# Substitutions in an antibody Fv directed at a C40 family peptidase

The starting design is an antibody Fv modelled against a C40 family peptidase from Arthrobacter sp. UM1, where it sits across a helix and the neighbouring strands and loops. All structures and effects on binding are computed estimates, not measurements.

Target sequence, possibly a single domain: TKGGMDCSGFTRWVYSKAYGRDVLGATTAAQQSRSGKLTSAPQAGDLVLYSKGSAGTAYHVAIYLGNGRIAHEPKPGMRMTYGTLPSPKYSTAHVYYVHVQ

Starting design: VH: EVQLQQSGPELVKPGASVKMSCKASGYSSTNYFINWVKQSHGKSLEWIGRIFQKFDLVFYNQKFKGKATLTVDKSSRTAHMELRSLTSADSALYFCVRDSNEDPGALAYWGQGTTVTVSS VL: DILLTQSPAILSVSPGERVSFSCRASQSVGKYLHWYQQRTNGSPRLVIKYASTLQSGIPSRFSGSGSGTDFTLSINSVESEDIADYYCQQHYGQTATFGGGTKLEIK

In silico complex, binder last:
């Protein structure tokens, strides 16, 4: 919503600060799944995508912090929170990792 | 009005480690990256990496992975850089640096630098 | 792996002359190139951001131009306080890089 960032707004904002430009550009988790290369070996900074299907249909996105930790804003109006991998809140999702180039 | 105050000079022996600090003031938010830059005797500048002050998200120059470790102390608004396994090649002036929120990527605020001298 | 090449290594000019600093990138960085001044014993100081935008507090005799791979910093009428090393820096991807610098001397 206009009053706060959602999951993809948070990742977009963090990456714009990290790159000095709006490198993700995309407004949805699904669109952000195309921002780099899928990897099975995530590194800190990579996007974590949650989907009931393929990465391209992801409904949630987080930033991997390493050591099984993530950062995200799960819903508009919520503050950034930490989470874990595995993610109990998203336990029925397939998890994909994208390395932004 | 942002100010970055770095810790004082270090004289250390080869093989040792050193940890330096960078404390930010004059800004109410932790929503920024602190960058670290090495300046060698030949005046060359090398970007080491950046760390998000609010949480431990770090991006490293690949050249410095394994040499430098960036951390933050969220409660004190202090970023740290540790250099390990020091050699004479690590003798340099090290800056902490950040951008303004309005101009990401343009490094507007520089600390005064921390000199590291590795005795040989 | 974006390399920035600055030329020449040293510029020697008389006070009041116009001077230009060159920075070439090994691949396009769009407008995401910034220029810094570093006086002896000082920290670098941002002069030009995003190729051509003058940083607040920097004298209007400084200007920048270019995009993509070729960039220029200019000083219209050099003053003695402009004696410094000048660096370009890009932040287009995850890794920022700096040019090797150009030293400005006054004859």
């Amino acid at each position: 919503t206009k009053g706060g960032m959602d999951c993809s707004g948070f990742t977009r904002w963090v990456y714009s600060k990290a790159y000095g430009r709006d490198v993700l550009g995309a407004t949805t988790a699904a669109q952000q799944s195309r921002s780099g290369k899928l990897t099975s070996a995530p590194q800190a900074g990579d996007l974590v995508l949650y989907s009931k299907g393929s990465a391209g249909t992801a409904y949630h996105v987080a930033i991997y912090l390493g050591n099984g930790r993530i950062a995200h804003e799960p819903k508009p109006g919520m503050r950034m929170t930490y989470g874990t991998l595995p993610s109990p809140k998203y336990s029925t999702a397939h998890v994909y990792y994208v390395h932004v180039q | 009005e942002v100010q970055l105050q770095q810790s004082g000079p270090e004289l250390v022996k080869p093989g040792a480690s050193v940890k330096m600090s960078c404390k930010a003031s004059g800004y109410s938010s932790t929503n920024y990256f602190i960058n670290w830059v090495k300046q060698s005797h030949g005046k060359s500048l090398e970007w080491i990496g950046r760390i998000f002050q609010k949480f431990d998200l770090v991006f490293y120059n690949q050249k410095f992975k394994g040499k430098a470790t960036l951390t933050v102390d969220k409660s004190s608004r202090t970023a740290h850089m540790e250099l390990r396994s020091l050699t004479s090649a690590d003798s340099a002036l090290y800056f902490c640096v950040r951008d303004s929120n309005e101009d990401p990527g343009a490094l507007a605020y520089w600390g005064q630098g921390t000199t590291v001298t590795v005795s040989s | 792996d974006i390399l920035l090449t600055q030329s020449p290594a040293i510029l020697s000019v008389s006070p009041g002359e116009r001077v230009s600093f060159s920075c070439r990138a090994s691949q396009s960085v769009g407008k995401y190139l910034h220029w810094y001044q570093q006086r002896t014993n000082g920290s670098p100081r941002l002069v030009i951001k995003y190729a051509s935008t003058l940083q607040s507090g920097i004298p209007s005799r400084f200007s920048g131009s270019g995009s993509g791979t070729d960039f220029t910093l200019s000083i219209n009428s050099v003053e003695s306080e402009d004696i410094a090393d000048y660096y370009c820096q890009q932040h287009y991807g995850q890794t920022a890089t700096f040019g090797g610098g150009t030293k400005l001397e006054i004859k």

The prefixes H: and L: mark the binder's heavy and light chains, and unprefixed residues belong to the target. Numbering is sequential along each chain.

H:N31, H:F33, H:R50 and H:F52 meet the helix at W13, K17 and A18. In CDR-H2, H:F55 and H:L57 cover a hydrophobic patch that includes V14, I63 and L65. The light chain gathers around Y19 and R21, at and just beyond the helix end. Each variant is built from and compared with the reference, the best design so far.

## 1. H:L57→T/L:Y50→G

H:L57 rests against I63 and L65, while L:Y50 in CDR-L2 grazes G20. Together, the substitutions render the binder far less potent in predicted binding, and the starting design remains the reference. No reliable pose emerges. Threonine may cover the hydrophobic strand poorly, but its effect cannot be separated from the loss of the tyrosine ring.

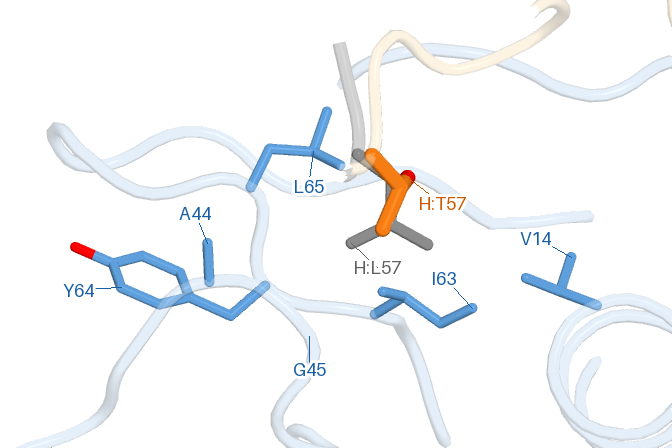
H:L57→T is overlaid on the earlier pose near I63 and L65, with the old side chain gray, the new one orange and target residues blue. Only one of the repeated predictions is pictured each time, with dashes for its possible hydrogen bonds; the text follows the consensus of the predictions, so the two can differ.

## 2. H:Y32→H/H:F55→I

H:Y32 in CDR-H1 makes no stable target contact, whereas H:F55 spans F10, V14, L65, A71, M80 and Y82. In the model, this pair makes the binder stickier toward the target, and both substitutions enter the reference. H:I55 keeps only F10, V14 and M80, but H:F52 gains V14 and K17, and H:K54 reaches W13. A smaller hydrophobe may let the loop settle against the helix, although the histidine could also contribute.

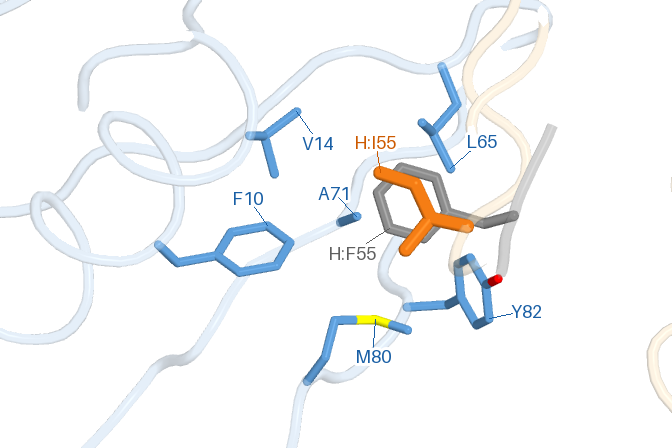
H:F55→I is shown among F10, V14, L65, A71, M80 and Y82.

## 3. L:Q94→N

L:Q94 in CDR-L3 lies against Y19 and hydrogen-bonds to the V100 backbone. Variant and reference are predicted to bind about equally, so glutamine stays. The shorter amide keeps Y19 but loses the hydrogen bond. New contacts elsewhere, including a hydrogen bond from H:D56 to Y82, may compensate.

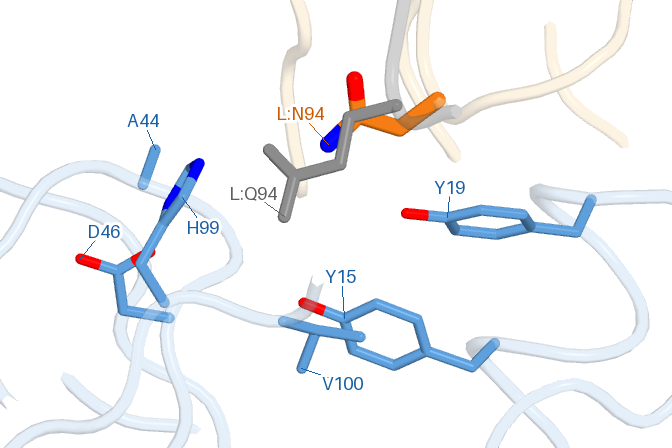
L:Q94→N is shown beside Y19 and V100.

## 4. H:L57→P

In the reference, H:L57 contacts A44, I63 and L65. Applied to this binder, proline is predicted to be highly detrimental to binding and is not kept. It touches V14 and L65, while H:F52 and H:I55 lose V14. Proline's short reach and constrained backbone probably alter how CDR-H2 sits on the patch.

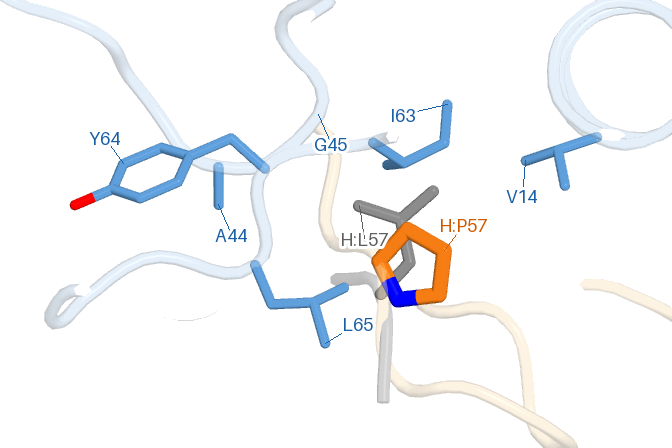
H:L57→P is shown with V14, A44, I63 and L65.

## 5. H:F33→L/L:Y92→V

H:F33 in CDR-H1 covers K17 and A18. L:Y92 in CDR-L3 lies along R21 and hydrogen-bonds to it through its own backbone. The computed outcome is strongly negative for binding, and the reference stands. Leucine retains only K17, and valine keeps the backbone bond without the packing. Both rings plausibly supply surface that smaller side chains cannot, though their shares of the loss are unresolved.

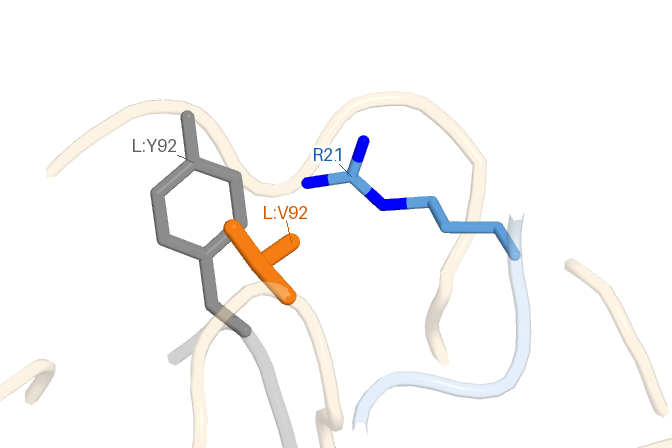
L:Y92→V is shown next to R21.

## 6. H:F59→L/L:G93→R

H:F59 in CDR-H2 sits on G45, and L:G93 in CDR-L3 brushes Y19. The pair leaves predicted binding potency about unchanged and is not carried forward. Leucine only skims A44 and G45, as arginine does Y19 and Q101. These positions appear tolerant, unless opposing effects cancel.

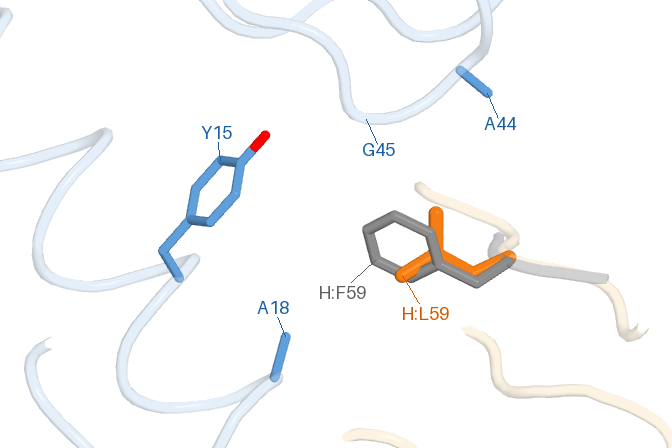
H:F59→L is shown with Y15, A18, A44 and G45.

## 7. H:F33→W

Tryptophan replaces the phenyl ring lying over K17 and A18. The modelled binder becomes less sticky toward the target, so phenylalanine stays. Both contacts persist, and H:N101 gains a hydrogen bond to K17. The contacts do not explain the decline, though the larger ring may fit less comfortably.

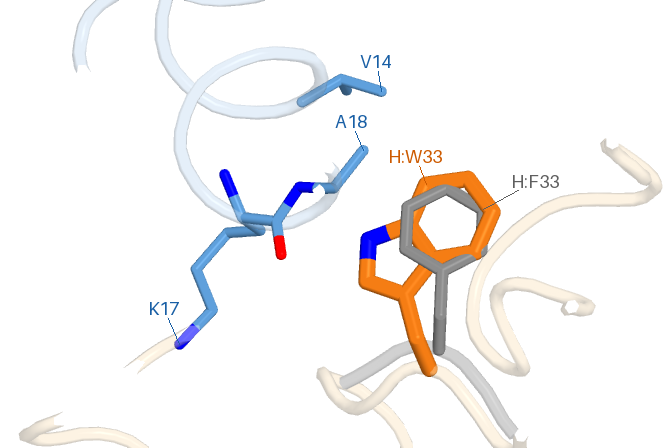
H:F33→W is shown against V14, K17 and A18.

## 8. H:F33→Q

The same ring on K17 and A18 gives way to a flexible amide. Against the reference, this variant is expected to bind more weakly and is set aside. Glutamine touches K17 and hydrogen-bonds to its backbone but loses A18, while H:L57 loses I63. The polar bond apparently cannot replace the fit of the phenyl ring.

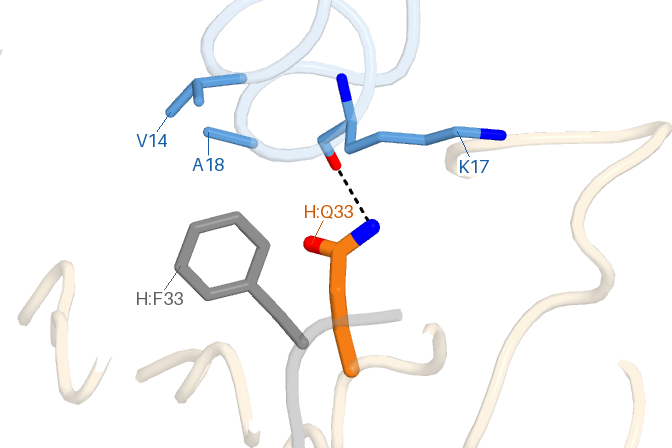
H:F33→Q is shown against V14, K17 and A18.

## 9. H:F52→Y

H:F52 in CDR-H2 nestles against W13, V14 and K17. Adding a hydroxyl is predicted to be detrimental to binding, and the reference is unchanged. Tyrosine holds only V14, and H:K54, H:I55 and H:L57 also shed contacts. The site may lack room or a polar partner for the hydroxyl.

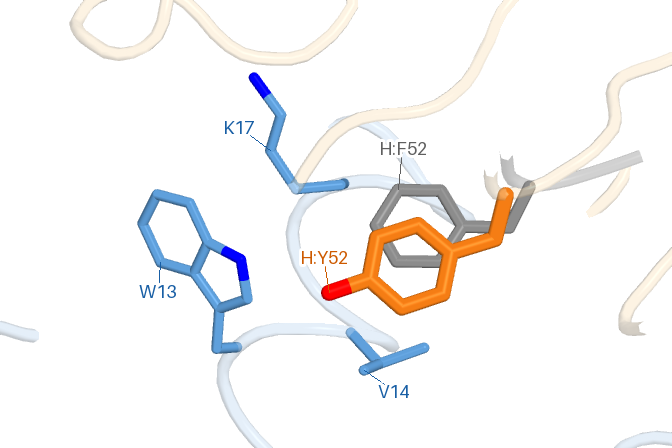
H:F52→Y is shown with W13, V14 and K17.

## 10. H:V58→F

H:V58 in CDR-H2 makes only glancing contact with A44. The computed result for phenylalanine is negative for binding, so valine is retained. The ring merely grazes A44 and L65, while H:F52 loses V14 and H:I55 loses F10 and V14. Extra bulk seems to shift the loop without adding useful packing.

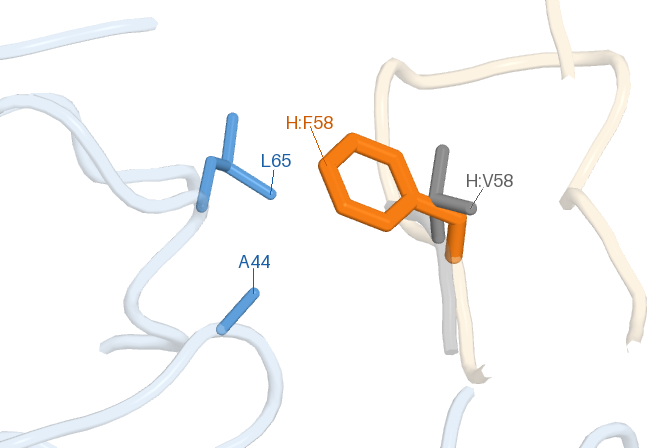
H:V58→F is shown near A44 and L65.

## 11. H:R50→F/H:D56→W

Within CDR-H2, H:R50 hydrogen-bonds to the A18 backbone, and H:D56 lightly touches R69 and Y82. The substitutions render the binder far less potent in predicted binding, and neither is kept. The variant cannot be placed with confidence. Phenylalanine cannot donate arginine's hydrogen bond, and tryptophan replaces a negative charge near R69 with bulk, so either could be responsible.

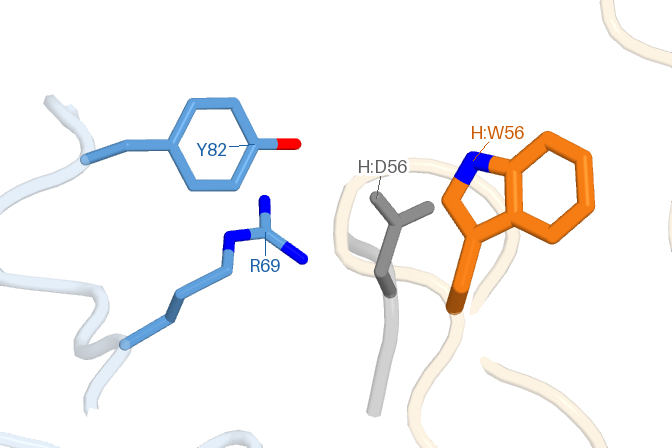
H:D56→W is shown near R69 and Y82.

## 12. H:F33→E

An acidic side chain replaces the ring covering K17 and A18. The binder is modelled as less sticky toward the target, and the reference holds. Glutamate forms a salt bridge with K17 but gives up A18, while H:N31 and H:K54 lose W13. As with glutamine and tryptophan, shape seems to matter more than an added polar interaction with K17.

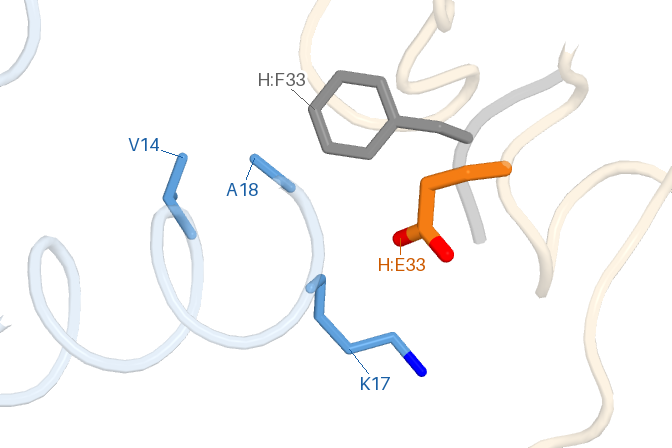
H:F33→E is shown against V14, K17 and A18.

## 13. H:F33→I/L:Y92→D

The aromatic residues replaced here contact K17 and A18 (H:F33) and R21 (L:Y92). The variant is predicted to bind far more weakly than the reference and is dropped. Without a dependable pose, there is no evidence that aspartate pairs with R21. The result echoes variant 5 and suggests that removing both rings is poorly tolerated.

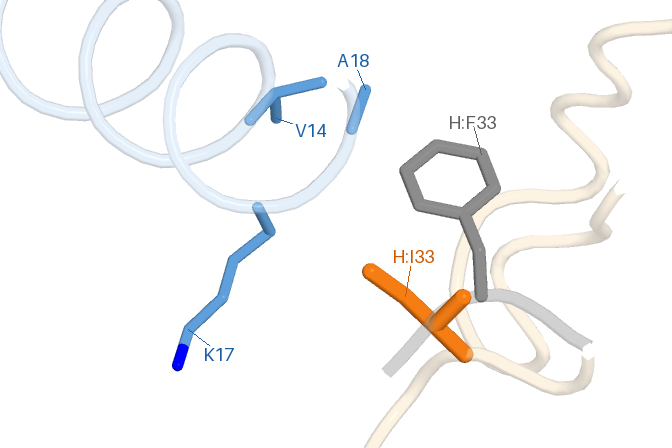
H:F33→I is shown with V14, K17 and A18.

## 14. L:A96→W

L:A96 in CDR-L3 has no persistent contact with the target. Tryptophan here is predicted to be beneficial for binding and joins the reference. The indole reaches Y19, while L:H91 gives up its packing on Y19 and its bond to the A18 backbone. H:R50, H:F59 and H:N101 gain contacts with the helix. The large ring probably fills space that alanine leaves empty.

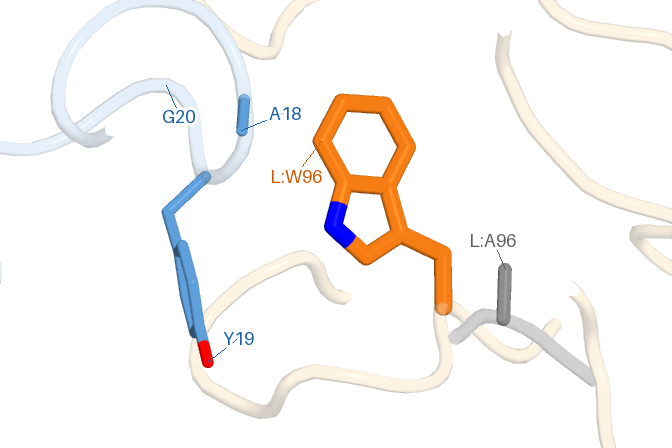
L:A96→W is shown beside A18, Y19 and G20.

## 15. L:H91→L

L:H91 in CDR-L3 now hydrogen-bonds to the Y19 backbone and rests on G20. Against the reference, the computed outcome is negative for binding, so histidine stays. Leucine preserves the G20 contact, but its side chain cannot hydrogen-bond. That loss is the likely cost, despite a new bond from L:Y50 to the G20 backbone.

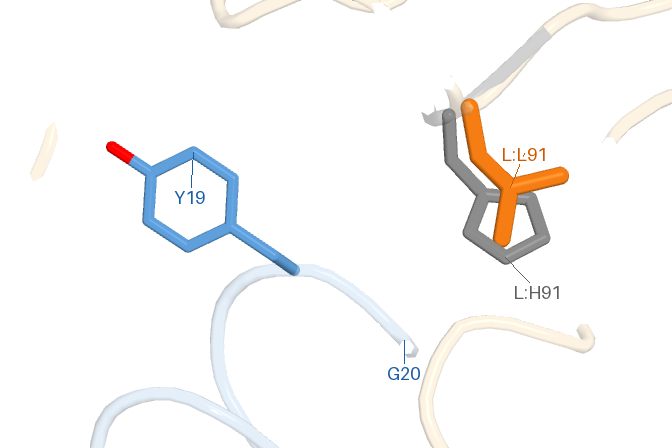
L:H91→L is shown beside Y19 and G20.

## 16. L:G93→I/L:Q94→R

In the reference, L:G93 skims Y19 and L:Q94 lies against it. The pair renders the binder more potent in predicted binding, and both substitutions are kept. Isoleucine contacts Q101. Arginine extends along Y19, H99 and Q101, hydrogen-bonds to the A44 and V100 backbones, and forms a salt bridge with D46. Its length and charge appear to suit this site, although neither substitution is tested alone.

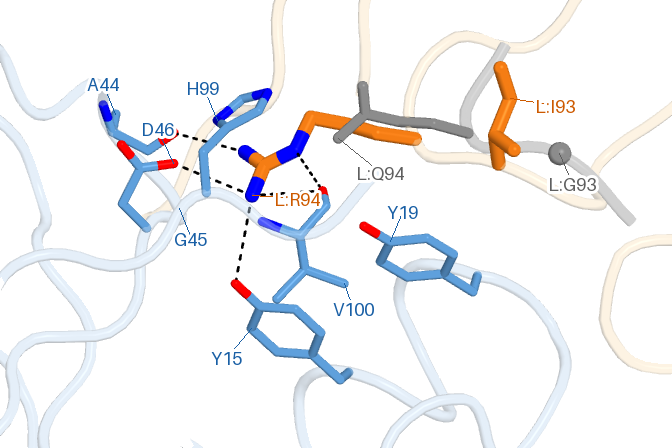
L:G93→I/L:Q94→R is shown with Y19, A44, D46, H99 and V100.

## The final design and what the target favors

Variant 16 is the best design overall, carrying H:Y32→H/H:F55→I/L:G93→I/L:Q94→R/L:A96→W. It is predicted to bind far better than the starting design, with a confidently modelled interface.

Final design: VH: EVQLQQSGPELVKPGASVKMSCKASGYSSTNHFINWVKQSHGKSLEWIGRIFQKIDLVFYNQKFKGKATLTVDKSSRTAHMELRSLTSADSALYFCVRDSNEDPGALAYWGQGTTVTVSS VL: DILLTQSPAILSVSPGERVSFSCRASQSVGKYLHWYQQRTNGSPRLVIKYASTLQSGIPSRFSGSGSGTDFTLSINSVESEDIADYYCQQHYIRTWTFGGGTKLEIK

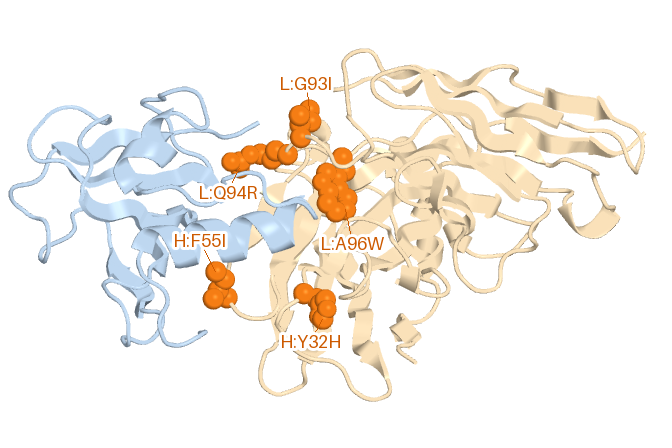
The final complex is shown with the target pale blue, the binder pale orange and side chains that differ from the start as orange spheres.

Along the target helix, the predictions favor phenylalanine at H:33 and H:52, covering W13, V14, K17 and A18. The adjacent hydrophobic patch suits leucine at H:57 and accepts isoleucine at H:55, the latter tested only alongside H:H32.

At the helix end, the favored design offers hydrogen bonds from H:R50 and L:H91 to the target backbone, with aromatic surfaces from L:W96 on Y19 and L:Y92 on R21. A long, positive side chain at L:94, paired with isoleucine at L:93, extends the interface to D46 and Q101.

The predictions argue against enlarging H:F33 or making it polar, adding a hydroxyl to H:F52, placing proline at H:57 or a bulky ring at H:58, and removing the hydrogen-bonding side chain at L:91. They also disfavor losing the H:F33 and L:Y92 rings together, or making both H:50 and H:56 aromatic. The modelled target rewards added reach from CDR-L3 while the heavy chain keeps its close fit to the helix.